The binder covers a largely nonpolar patch of β-strands on its target, along with the neighboring loops and the side of a helix. That target is a peptidase S24/S26A/S26B/S26C domain-containing protein from Betaproteobacteria.

Target sequence: MGADAGAAATRPREPTASSGFGSPGSDFTVRRIDLNDALIRHPQATFVMRAAGDAMAGAGVGSGDVLLVDRAVTPQHGHLVIARLNGELLCRRLVRQGGVIALETAETPAQRVLCNEAQPLEVWGVVTTVIRQLLT

The starting design is a minibinder of 83 residues: MKYKDKDLEFEVLKKEDDIYYIKSKYKGETYYMKVDESKKLNDIFARILNSSYEEKNGDVYGEVPLEMARRVMKALGIKLLND

Structure prediction before any mutation:
Amino acid sequence: MGADAGAAATRPREPTASSGFGSPGSDFTVRRIDLNDALIRHPQATFVMRAAGDAMAGAGVGSGDVLLVDRAVTPQHGHLVIARLNGELLCRRLVRQGGVIALETAETPAQRVLCNEAQPLEVWGVVTTVIRQLLT
Amino acid sequence: MKYKDKDLEFEVLKKEDDIYYIKSKYKGETYYMKVDESKKLNDIFARILNSSYEEKNGDVYGEVPLEMARRVMKALGIKLLND
Repeated sequence: MGADAGAAATRPREPTASSGFGSPGSDFTVRRIDLNDALIRHPQATFVMRAAGDAMAGAGVGSGDVLLVDRAVTPQHGHLVIARLNGELLCRRLVRQGGVIALETAETPAQRVLCNEAQPLEVWGVVTTVIRQLLT
Repeated sequence: MKYKDKDLEFEVLKKEDDIYYIKSKYKGETYYMKVDESKKLNDIFARILNSSYEEKNGDVYGEVPLEMARRVMKALGIKLLND
């Protein structure tokens, strides 16, 4: 087994006969990162998708990137969301502030679609993680 | 291969090289995914990177439930790095 998060020498150290904080194991043990725990809050509500196009590149979402999308998270202002617009699923930033509800691209300038009774907000899920694989 | 266990059914539609093409019914919904058995991945990366999307819908594609993908790969006997 490789120590993936740290190259610190595999210990045990020869113990020193010290008191107090001198128990060495807890602070000197390299901990393996469990990405399931770090990235997945609601495993039964989480989907994987891939982004297409560059509408959200300004927010760090590039074409081909993997998206973890959690359908149990309540959408809030500023979240990147997967929203349904005109029968399509789109990745957008949610604006929900000051009585305004809108979906924006991360372009310059941003393209904004207002949400109202004629085009109600429809969030499919919240994007919690973007993963870009540099070696394929 | 066909598989059924509780709320998951899946069928391997074909295998080309090291890639399984799979149709799944999971909790009443149908999903299509690809599983590349040549990639040696831990559980989370296997679930993230071995999904596929049969139909583009707007500017995203490949919507696959993570737990379904894990169960499919386990049933196929795909070795994960954490084993």

Each effect described here comes from rating a predicted interface, so structures and outcomes alike are computed, not measured. All changes are made in the binder, and each mutant is compared with the incumbent, the best design up to that point.

## Positions 58 and 65

What happens with G58→T and P65→T together? Both are loop positions: G58 grazes target E88, L89 and L90, while P65 rests against target F47. The result is a large predicted loss, and the mutant cannot be placed reliably on the target. Glycine allows unusual backbone angles and proline restricts them, so either change could distort the loop.

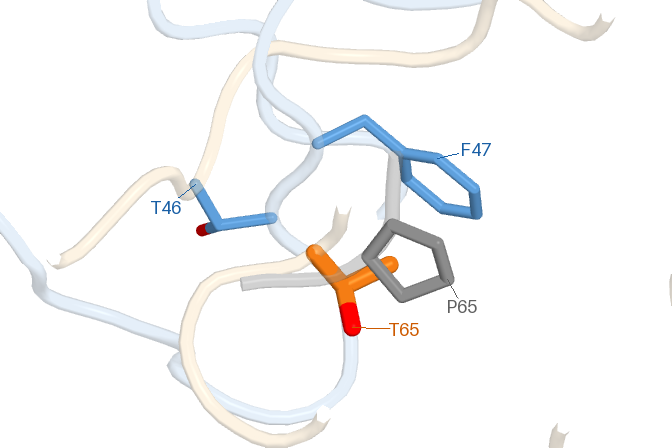
P65→T on the earlier pose beside target T46 and F47, with the old side chain gray, the new one orange and target residues blue. The close-ups each come from a single predicted structure, whose polar contacts are dashed; the text counts only contacts that most of the models share.

## Position 58

How does G58→E fare alone? The glycine lies lightly against target residues 88 to 90. The calculation disfavors this mutant and finds no dependable pose. Glutamate may be repelled by target E88, but since the threonine mutant also lost, a simpler inference is that this spot suits a residue with no side chain.

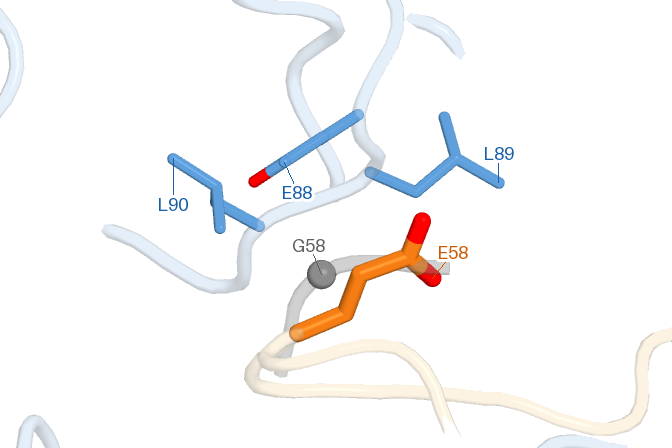
G58→E with target E88, L89 and L90.

## Positions 61 and 62

What do Y61→L and G62→V do to the same loop? Y61 pairs its backbone with target R50 and lies against R50 and A52, while G62 just brushes target V48 and M49. The pair gives a predicted loss, with the binder's placement left uncertain. Valine may crowd the backbone pairing, though its effect cannot be separated from that of the leucine.

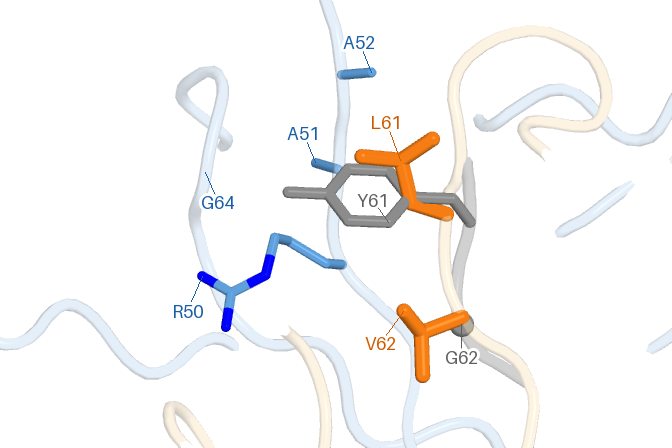
Y61→L and G62→V with target R50, A51, A52 and G64.

## Position 66

What follows from L66→R in the second helix? The leucine nestles among target I40, T46 and V48 and forms a backbone hydrogen bond with T46. Arginine is strongly disfavored by the calculation, and no reliable pose emerges. The likely cause is a long, charged side chain in a mostly nonpolar hollow, where it would shed water with little compensation.

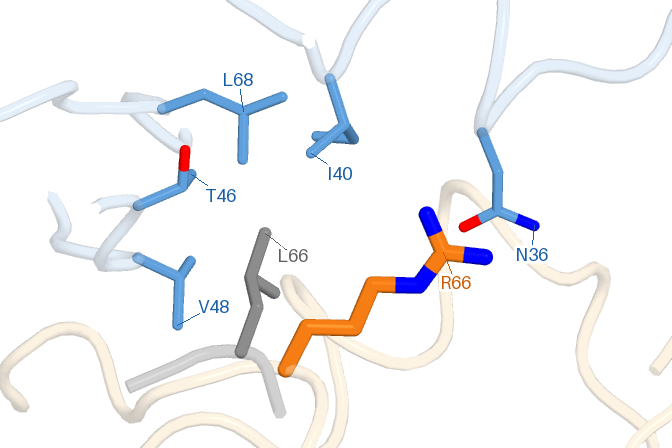
L66→R on the earlier pose, with target N36, I40, T46, V48 and L68.

## Position 48

How does I48→R play out in the first helix? The isoleucine makes only slight contact with target V48. A predicted loss follows, and the model cannot settle how the mutant sits. The nearby target surface is hydrophobic and probably offers a charge no partner.

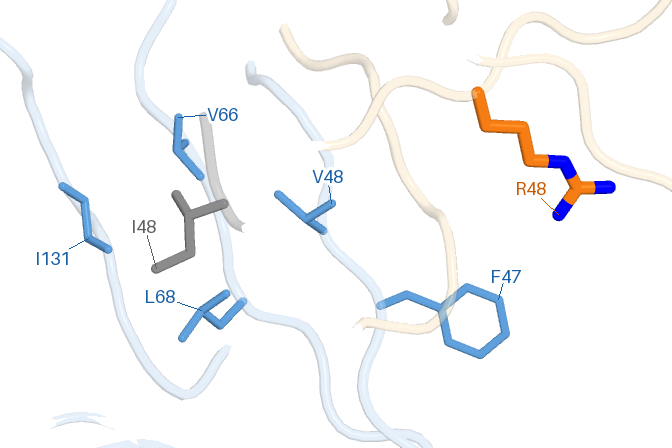
I48→R on the earlier pose, with target F47, V48, V66, L68 and I131.

## Positions 27 and 61

What about K27→L with Y61→K? K27, in a loop, hydrogen-bonds to target Q44, and Y61 lies along target R50 and A52. The predicted loss is large, with no trustworthy pose. Leucine cannot make the side-chain hydrogen bond, and lysine brings a positive charge close to target R50; either or both could be responsible.

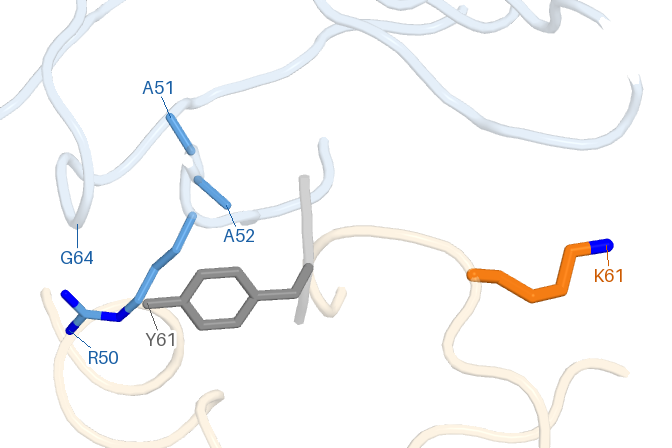
Y61→K on the earlier pose, with target R50, A51, A52 and G64.

## Position 63

What does E63→M do? This loop glutamate leans on target M49. The change brings a large predicted gain, and the mutant becomes the incumbent. Methionine keeps the contact with M49 and also reaches target F47 and W124. A flexible, nonpolar side chain probably suits this cluster of aromatic and sulfur-containing residues much better than a carboxylate, which prefers water.

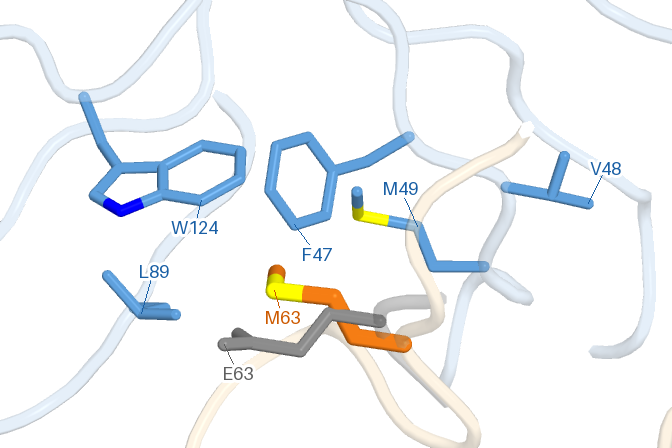
E63→M with target F47, V48, M49, L89 and W124.

## Positions 43 and 59

How do D43→I and D59→K fare with M63 in place? Loop residue D43 only skims target N36. D59 hydrogen-bonds to the backbone of target A52, L89 and C91, rests against L90 and forms a salt bridge with R92. The calculation strongly disfavors the pair, and neither new residue holds a lasting contact. Reversing the charge that faces target R92 is the likelier cause, although this mutant does not isolate it.

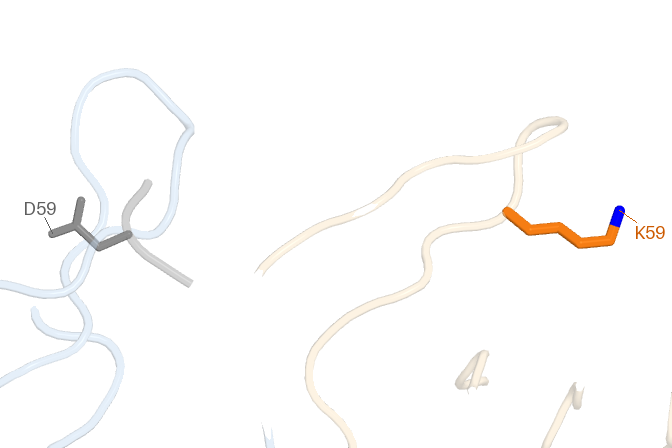
D59→K, with the old binder overlaid on the new pose.

## Position 59

What does D59→M do on its own? It replaces the aspartate that links target R92 and the surrounding backbone with an uncharged side chain. A large predicted loss results. Methionine finds no stable contact and the binder shifts: V60 leaves target M49 and L89, and Y61 loses its backbone bond to target R50. The aspartate appears to anchor the whole stretch of loop.

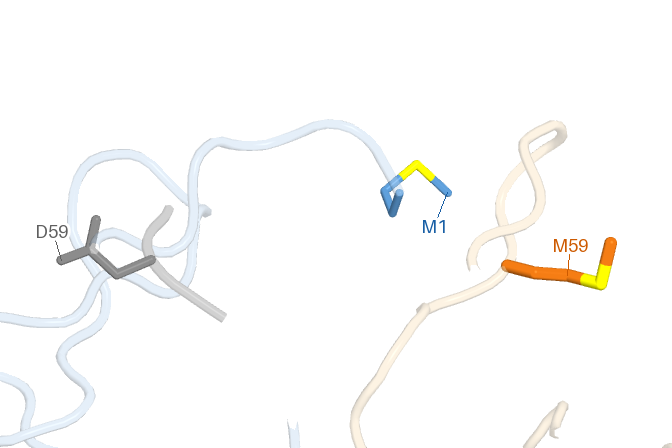
D59→M with target M1, the old binder overlaid on the new pose.

## Positions 39 and 61

What comes of K39→V with Y61→I? Loop residue K39 has no regular contact with the target, while Y61 pairs with the backbone of target R50 and covers R50, A51 and A52. The prediction is essentially unchanged, so the incumbent stays. V39 makes no lasting contact either, and I61 keeps the backbone bond and touches A52. Elsewhere, K27 bonds to target Q44 and M63 reaches target L89. The aromatic ring thus seems dispensable here, and the earlier losses involving position 61 may owe something to the accompanying changes.

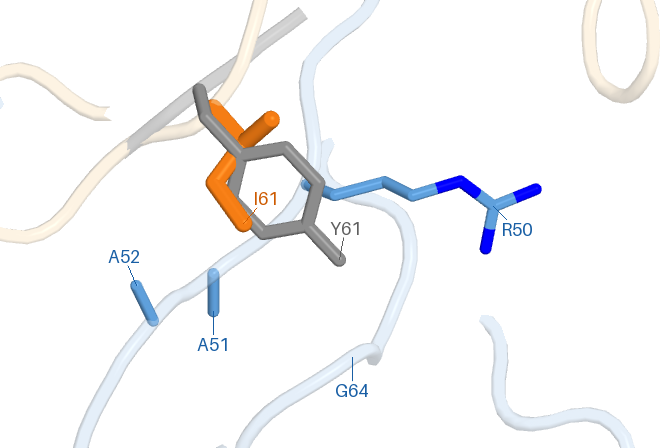
Y61→I with target R50, A51, A52 and G64.

## Position 55

Does E55→Y make a difference? This loop glutamate has no sustained contact with the target. The calculation rates the mutant level with the incumbent, and it is not kept. Tyrosine finds no partner either, presumably because the position lies outside the interface.

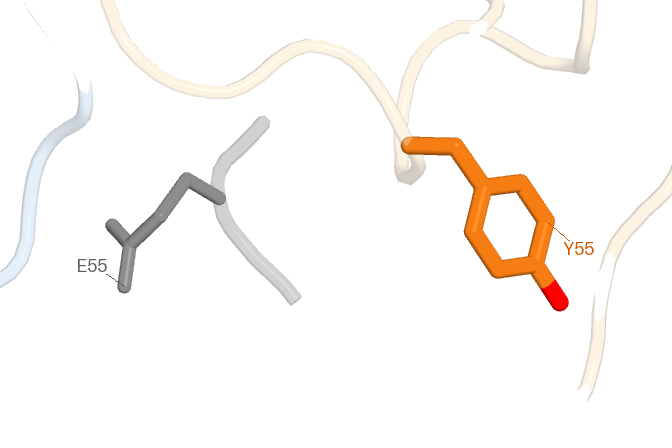
E55→Y, with the old binder overlaid on the new pose.

## Position 47

What is the effect of R47→M in the first helix? The arginine makes no consistent contact with the target. There is no clear predicted gain or loss, and the incumbent stands. Methionine settles against target V48, but binder F45 loses touch with target L68, so one nonpolar contact may simply offset another.

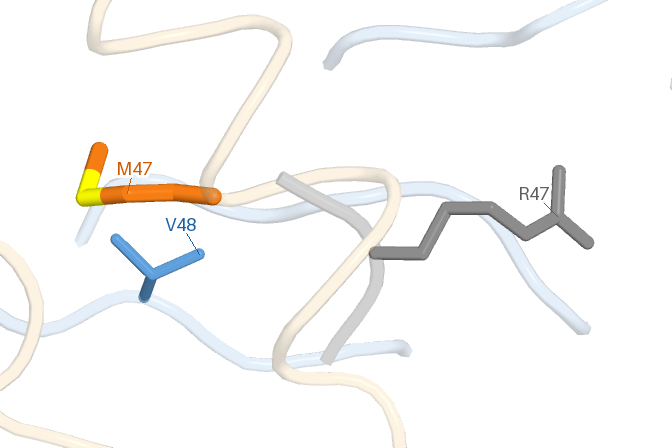
R47→M with target V48, the old binder overlaid on the new pose.

## Position 57

How does N57→V fare? In the incumbent, this loop asparagine only brushes target E88 and L89. The mutant comes out about even and is set aside. Valine lies against target L89 and pairs with its backbone, while binder M63 trades target F47 for L89. The backbone bond needs no particular side chain, which may explain the tolerance.

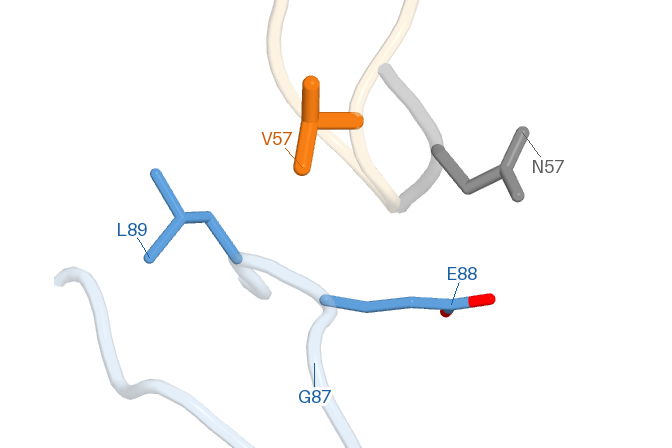
N57→V with target G87, E88 and L89.

## Positions 45 and 53

What happens with F45→A and Y53→W? F45, in the first helix, sits against target L35, L39, L68 and I131, whereas loop residue Y53 has no steady partner. The calculation is indifferent, and neither change is kept. Neither new residue holds a contact, but binder I44 now meets target L35, and binder I48 meets target V66 and I131. These neighbors seem to make up for the missing ring.

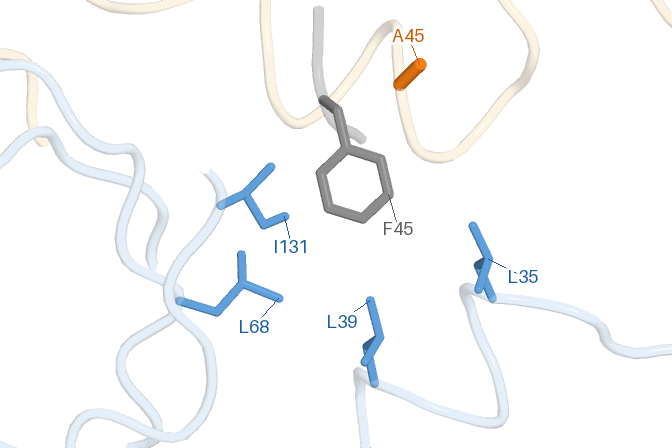
F45→A with target L35, L39, L68 and I131.

## Position 44

What does I44→A do to the first helix? The isoleucine makes only glancing contact with target N36. Alanine is disfavored by the calculation. It grazes N36 just as before, so the contacts do not explain the loss; isoleucine may help support the binder's own fold.

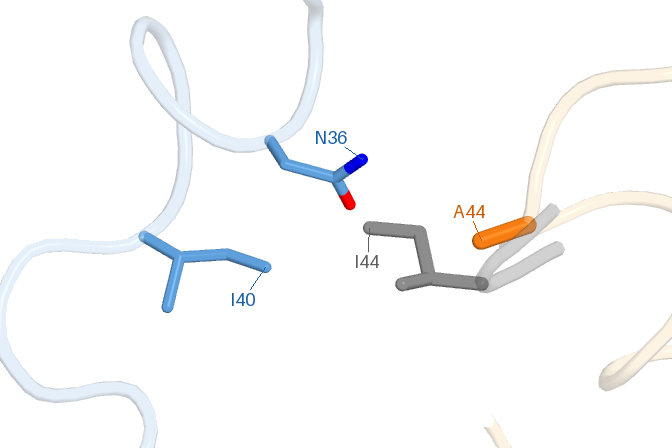
I44→A with target N36 and I40.

## Positions 31 and 48

How do Y31→K and I48→V fare together? Y31, on the fourth strand, lightly touches target F47, and I48 in the incumbent presses against target V48. Together they give a predicted loss. K31 holds no contact, and V48 of the binder only skims target V48 and V66. Binder M63 gains a backbone bond to target V48 and a contact with L89 but leaves F47, and binder Y61 leaves target A51. Thinner nonpolar cover is a plausible cause, though the share of each change is unknown.

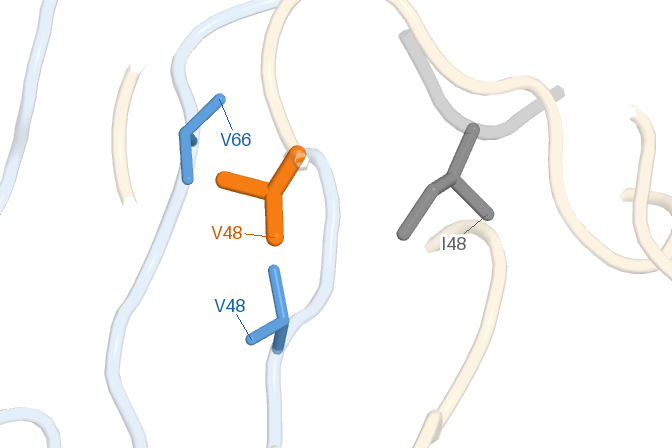
I48→V with target V48 and V66, the old binder overlaid on the new pose.

## Positions 59 and 60

What follows from D59→Y with V60→A? D59 bonds to target R92 and the nearby backbone, and V60 sits against target M49 and L89. The calculation shows a large loss. Both new residues lose hold of the target and the binder shifts. Its Y61 comes away from target R50 and A51, although K27 picks up target Q44 and M63 picks up target L89. Removing the aspartate alone was already very costly, so the effect of V60→A remains unclear.

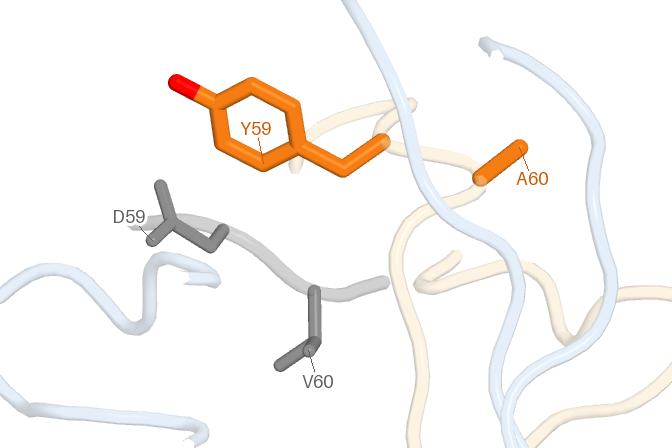
D59→Y and V60→A, with the old binder overlaid on the new pose.

## Position 63 revisited

How does M63→I compare? The methionine lies against target F47, M49 and W124. The two designs are predicted to be about equal, and methionine stays. Isoleucine touches the same residues, suggesting that nonpolar bulk matters more here than sulfur or exact shape.

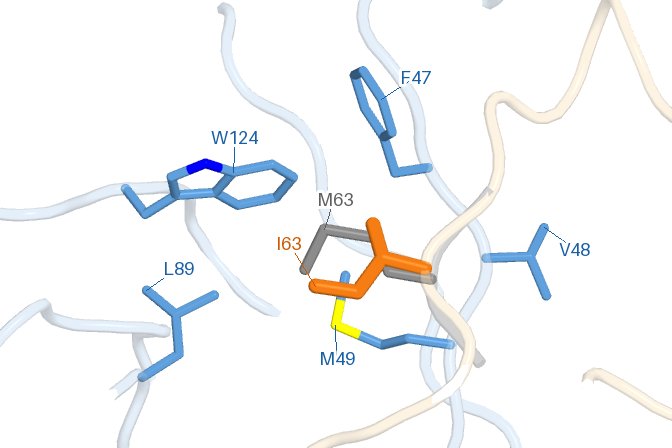
M63→I with target F47, V48, M49, L89 and W124.

## Positions 45 and 49

What do F45→I and L49→A do in the first helix? F45 contacts target L35, L39, L68 and I131, and L49 just reaches target R50. This pair is favored by the calculation and becomes the incumbent. I45 rests against target N36 and L68, and the backbone of A49 hydrogen-bonds to target R50. Smaller side chains may let the helix seat more comfortably, but neither change can be credited alone.

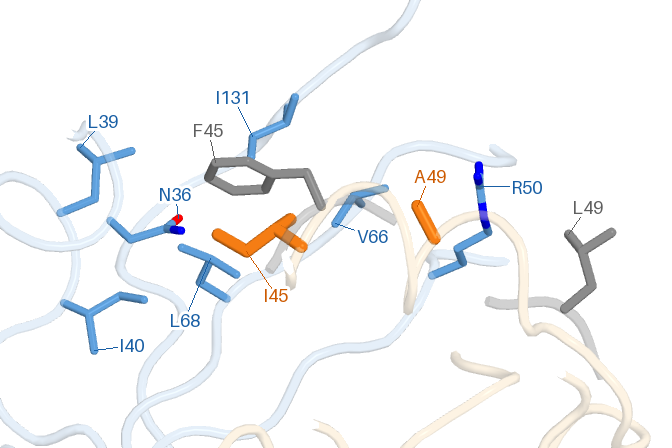
F45→I and L49→A with target N36, L39, I40, R50, V66, L68 and I131.

## What the target wants

The best design overall carries E63→M, F45→I and L49→A. It shows a large predicted gain over the start, and its interface is modelled with confidence.

Final sequence: MKYKDKDLEFEVLKKEDDIYYIKSKYKGETYYMKVDESKKLNDIIARIANSSYEEKNGDVYGMVPLEMARRVMKALGIKLLND

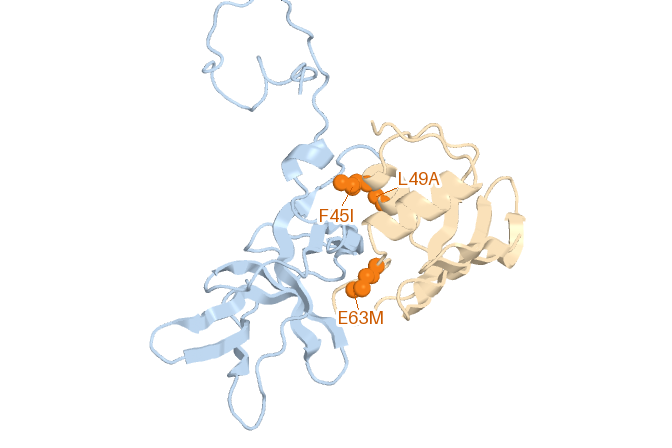
The final complex, with the target pale blue, the binder pale orange and the side chains that differ from the start as orange spheres.

The predictions favor a binder whose residues 59 to 66 run along the target's strands, making backbone hydrogen bonds from positions 59, 61, 64 and 66. Along that stretch, they favor aspartate at 59, facing target R92; methionine or isoleucine at 63, against target F47, M49 and W124; and leucine at 66, beside target I40 and T46. Binder V60 and P65 add nonpolar contacts, and G58 and G62 are safest left alone, though of these only G58 was changed singly. Positions 57 and 61 tolerate valine and isoleucine, respectively.

In the binder's first helix, the calculation favors keeping isoleucine at 44 and 48 and pairing I45 with A49. It argues against replacing D59, putting charges at 48, 63 or 66 where they face nonpolar target surface, and expecting much from larger side chains at positions, such as 55, that do not reach the target.